Tuning a nanobody against a DUF2293 protein

Target, a DUF2293 domain-containing protein from Mesorhizobium: MTAPTGRRRAIAKALTALLPLAPYADMEKIRTDAGSVHMKTLPPTIAVWLATIAHIRHMHTDYEKLLAEGYDRDSARFFVIEQTNIMLTRWRATRLLDADDEEE

Starting nanobody: EVQLLESGGGEVQPGGSLRLSCAASGFTLSDYHMSWYRQAPGKQREWVSVIFYNGNTRYAESVKGRFTISRDNAKNTLYLQMSSLRAEDTAVYYCARITGTVSGNLKKSWGQGTLVTVKP

The target site is largely helical, with L66, Y71, F78 and F79 lying among the acidic D62, E69, D72, D74 and E82. Residues are numbered sequentially along each chain, not by an antibody scheme. Every structure and binding outcome here is computed; none is measured. Each round alters the working design, the best so far.

1. Problem: Say we put S35N/V50Y/N105Y into the binder. Gain, loss, or no real change in binding? Solution: A large predicted loss, so the starting design stays. Binder S35 in CDR1 hydrogen-bonds to target Y71, V50 in CDR2 rests against F79, and N105 in CDR3 grazes D62 and Q83. The variant cannot be placed reliably. Larger side chains may crowd the target's rings, though no single change can be blamed.

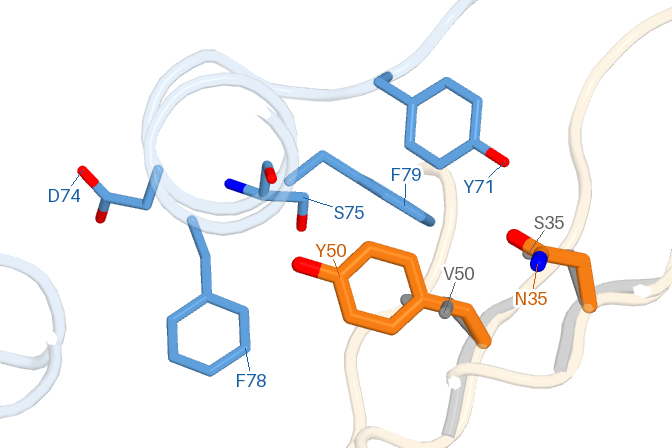
V50Y/S35N overlaid on the earlier pose near target Y71, F78 and F79, with old side chains gray, new ones orange and target residues blue. Dashes in these pictures mark polar contacts in a single prediction; only those that persist from model to model count as bonds in the text.

2. Problem: Will N56R/K108P let the binder engage the target more strongly? Solution: No, far less strongly in the prediction, and both are dropped. Binder N56 has no lasting contact, whereas K108 in CDR3 forms a salt bridge with target E69. No dependable complex emerges, perhaps because proline removes that charge and constrains the backbone.

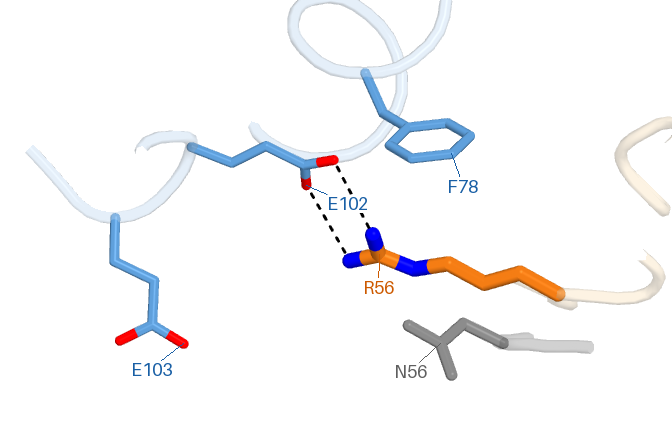
N56R with target F78, E102 and E103.

3. Problem: Would H33M/S35M/Y53M/N105L compromise the binder's hold? Solution: Yes, it is predicted to weaken severely, and the set is discarded. Binder H33 lies against target F78 and F79, Y53 against F78, and S35 bonds to Y71. The variant's position is uncertain, but losing two rings and a hydroxyl plausibly spoils the fit.

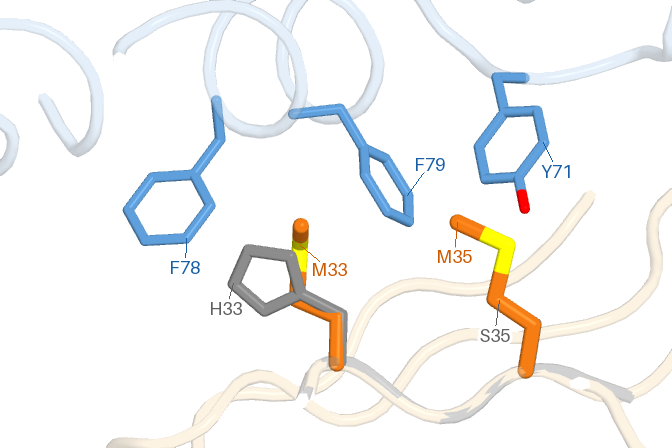
S35M/H33M overlaid on the earlier pose with target Y71, F78 and F79.

4. Problem: Predict the effect of R58N/I98V/G100L/N105S on complex formation. Solution: It is predicted to be favoured, and this becomes the working design. Binder position 58 in CDR2 trades salt bridges with target D72 and D74 for hydrogen bonds to D72 and S75. In CDR3, V98 still meets target F79, S105 stays peripheral, and L100 reaches E82, Q83 and I86 where glycine had no partner. That added packing may explain the gain, though it is not isolated.

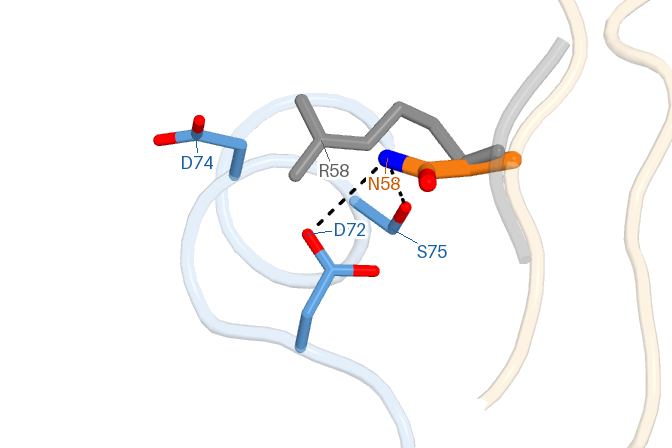
R58N with target D72, D74 and S75.

5. Problem: Is the binder worse after L106E than the working design? Solution: Yes, it is predicted to bind far worse, so leucine stays. In CDR3, L106 nestles against target D62, L66 and Q83, and its backbone bonds to D62. Glutamate yields no credible complex, probably because it replaces nonpolar packing with a negative charge beside an acid.

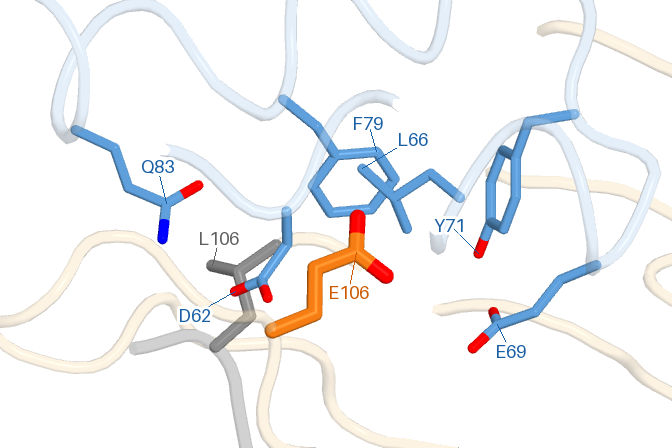
L106E overlaid on the earlier pose with target D62, L66, E69 and Q83.

6. Problem: Should the H33N/N56K/T57I/K108D variant bind worse than the working design? Solution: Yes, far worse by prediction, and it is set aside. Binder H33 touches target F78 and F79, while N56 and T57 have no stable partners. The variant cannot be placed with confidence. K108D is a likely culprit among the four, since it would turn attraction to target E69 into repulsion.

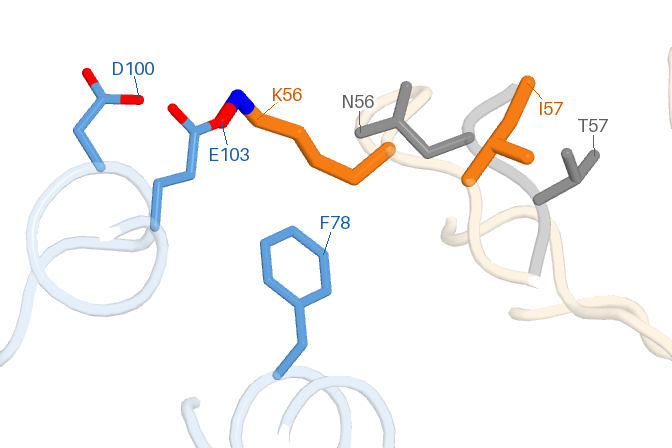
N56K/T57I with target F78, D100 and E103.

7. Problem: Say we introduce F52I. Gain, loss, or no real change? Solution: A large predicted loss, so phenylalanine is retained. This CDR2 ring spans target S75, F78 and F79, and with isoleucine no convincing arrangement is found. A smaller, branched side chain apparently cannot replace a flat aromatic face here.

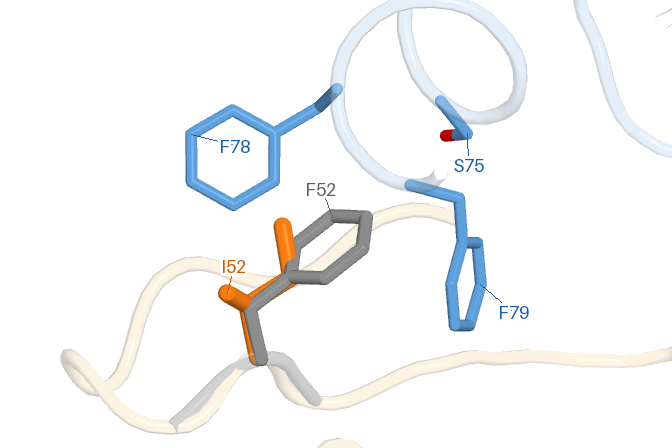
F52I overlaid on the earlier pose with target S75, F78 and F79.

8. Problem: Will N56K alone let the binder engage more strongly? Solution: Yes, the prediction is for stronger binding, and K56 joins the working design. Neither residue at this CDR2 position holds a steady contact, although binder Y53 regains its packing on target F78. The contacts explain little; attraction between lysine and the acidic surface is one possibility.

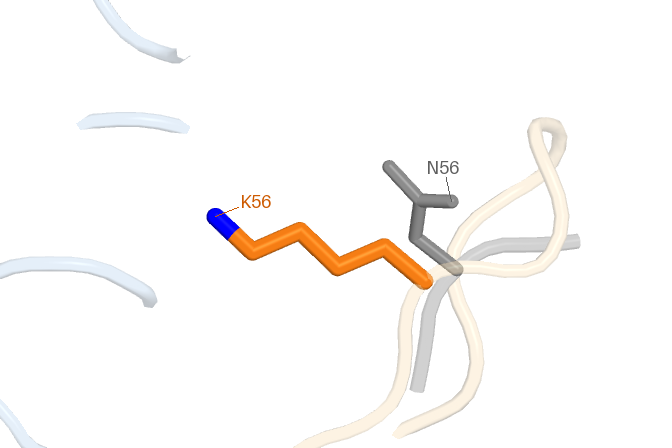
N56K, with no target residue close enough to draw.

9. Problem: Would S35D/F52I/L106Y loosen the binder's hold? Solution: Yes, a much weaker hold is expected, and none is kept. The changes affect the bond to target Y71, the packing on F78 and F79, and the fit beside D62 and L66. No reliable structure results. Given round 7, F52I could account for this alone.

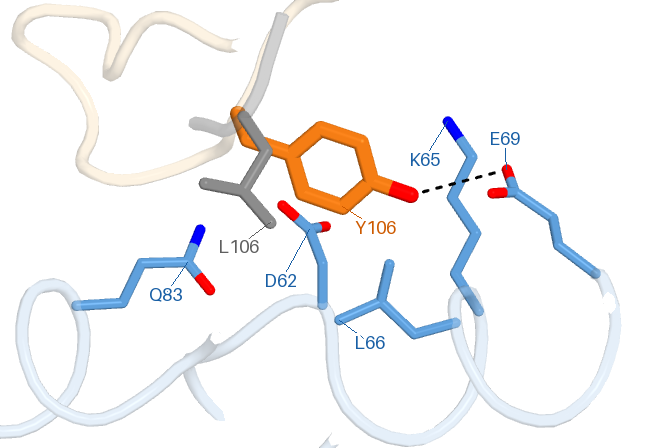
L106Y with target D62, K65, L66, E69 and Q83.

10. Problem: Predict how N58R/V98I/L100G affects complex formation. Solution: It is predicted to be disfavoured, so the working design stands. Binder R58 recovers its salt bridges to target D72 and D74, I98 still touches F79, and K56 gains a bridge to E103. However, G100 gives up the packing on target E82, Q83 and I86, and binder G104 and L106 both lose Q83. The CDR3 contacts seem to outweigh the extra charge pairs.

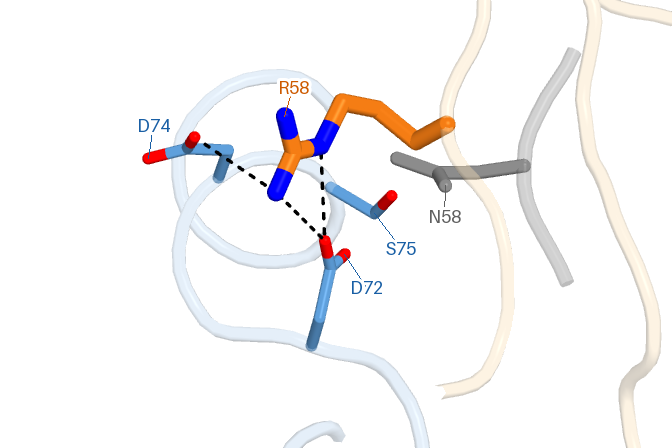
N58R with target D72, D74 and S75.

11. Problem: Does V98K make a worse binder than the working design? Solution: Yes, far worse as modelled, and valine remains. Binder V98 sits against target F79, and the lysine variant finds no trustworthy placement. Burying a long, charged side chain against that ring is probably costly, even on an acidic target.

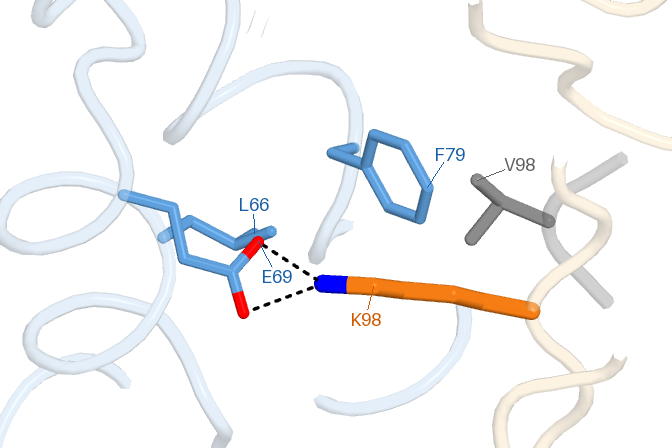
V98K with target L66, E69 and F79.

12. Problem: Should we expect S30G/H33N/V102E to bind worse than the working design? Solution: No, it is predicted to bind better, and all three carry forward. Binder positions 30 in CDR1 and 102 in CDR3 lack persistent contacts before and after. N33 keeps target F79 but loses F78, and binder L106 loses its packing on Q83. These contacts do not explain the gain.

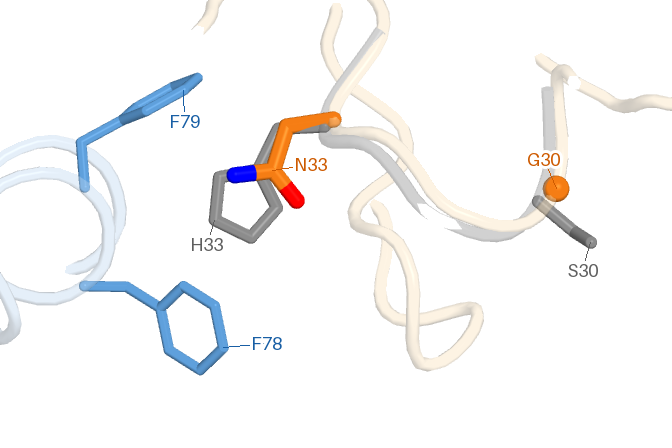
H33N/S30G with target F78 and F79.

13. Problem: Say we build in S35D/S105R. Gain, loss, or no real change? Solution: A predicted loss, so both serines stay. Binder D35 preserves the hydrogen bond to target Y71. Where S105 only brushes the target, R105 bonds to the T61 backbone and forms a salt bridge with D62. The cost of enclosing aspartate near Y71 may exceed those gains, but the two changes are not separated.

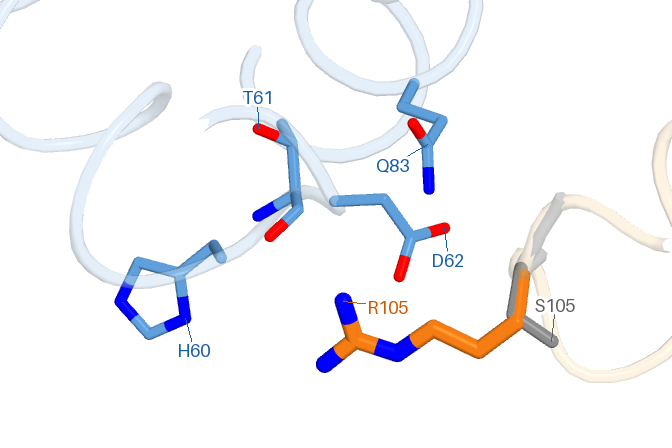
S105R with target H60, T61, D62 and Q83.

14. Problem: Will S35Y/F52L/N58H/L106N strengthen engagement? Solution: No, it is predicted to be far weaker, and the set is dropped. All four binder positions have target partners: S35 bonds to Y71, F52 covers F78 and F79, N58 bonds to S75, and L106 meets D62 and L66. With no reliable complex to inspect, crowding at 35 and lost packing at 52 and 106 are reasonable guesses.

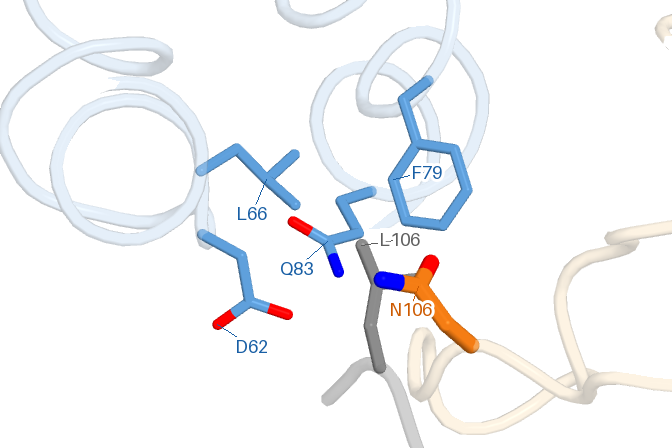
L106N with target D62, L66, F79 and Q83.

15. Problem: Would V50W/F52G/N54D compromise the hold? Solution: Yes, heavily in the prediction, and the working design is unchanged. Binder V50 and F52 both press on target F79, while N54 skims F78. The variant has no clear binding position. Glycine removes the ring that mattered in round 7, and tryptophan may overfill the space at 50.

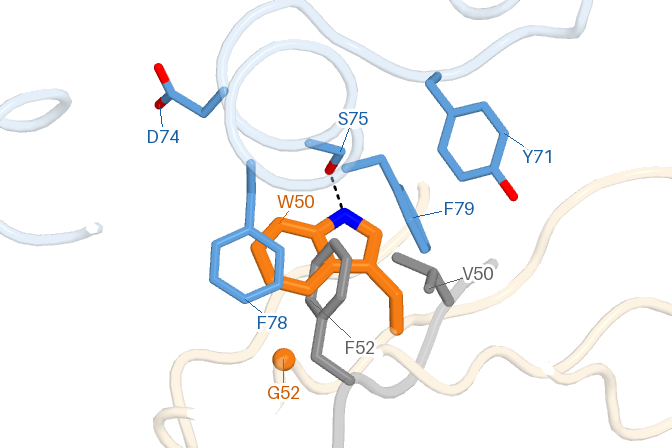
V50W/F52G with target Y71, S75, F78 and F79.

16. Problem: Predict the effect of T57I/K107S on complex formation. Solution: It is predicted to be favoured, and both are adopted. Neither binder position, 57 in CDR2 or 107 in CDR3, contacts the target steadily before or after. However, binder K56 now forms a salt bridge with target D74 and leans on F78, and N58 also bonds to D74. The benefit looks indirect, perhaps through a shift in CDR2.

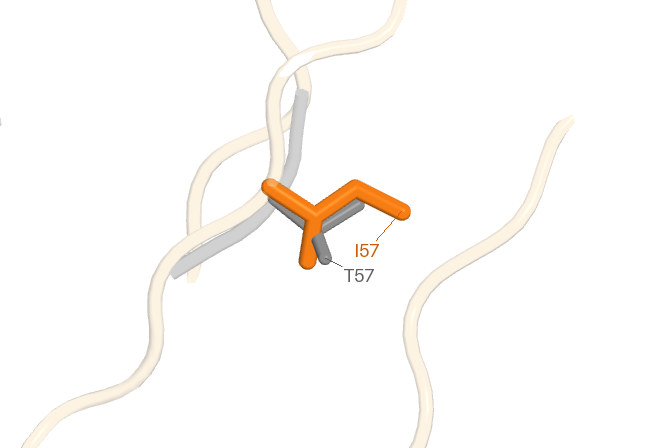
T57I, with no target residue close enough to draw.

17. Problem: Is the binder worse after K56V? Solution: Yes, it is predicted to bind worse, so lysine stays. Valine loses both the salt bridge to target D74 and the packing on F78, and binder N58 loses its bond to D74. Lysine's reach and charge both appear useful here.

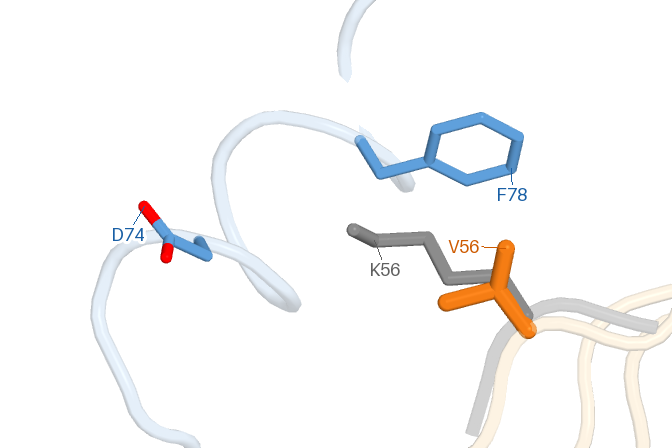
K56V with target D74 and F78.

The best design comes from round 16 and carries S30G/H33N/N56K/T57I/R58N/I98V/G100L/V102E/N105S/K107S. It is predicted to bind far better than the start, with a confidently modelled interface.

Final sequence: EVQLLESGGGEVQPGGSLRLSCAASGFTLGDYNMSWYRQAPGKQREWVSVIFYNGKINYAESVKGRFTISRDNAKNTLYLQMSSLRAEDTAVYYCARVTLTESGSLSKSWGQGTLVTVKP

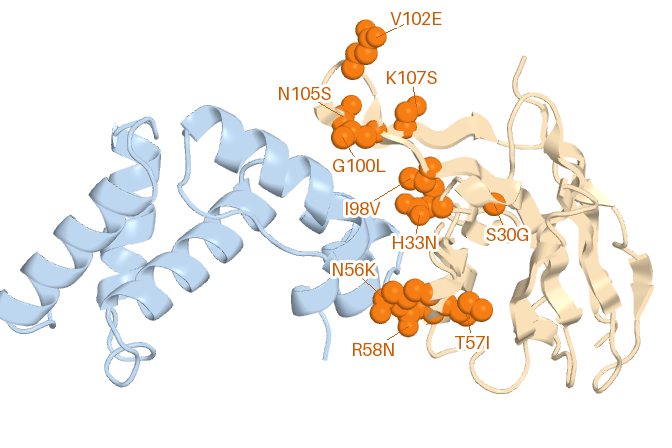
The final complex, with the target pale blue, the binder pale orange and side chains that differ from the start as orange spheres.

The predictions favour a close, mostly nonpolar fit around target F78 and F79: an aromatic ring at binder position 52 and compact hydrophobic residues at 50 and 98, supported by N33 and Y53. They favour leucine at 106 against target D62 and L66, and probably leucine at 100 against E82 and Q83. Small, neutral S35 appears to suit target Y71, although it is never changed alone. Binder framework residues Y37 and W47 also hold target E69 and Y71, but no alternatives are tested.

Around this core, the predictions favour lysine at binder 56 facing target D74 and, on less direct evidence, lysine at 108 facing E69. They argue against charge at the packing positions 98 and 106, removal of the ring at 52, and probably extra bulk at 35 or 50. They also caution against choosing a design for its salt bridges alone, since variants that add them can still be predicted to bind worse.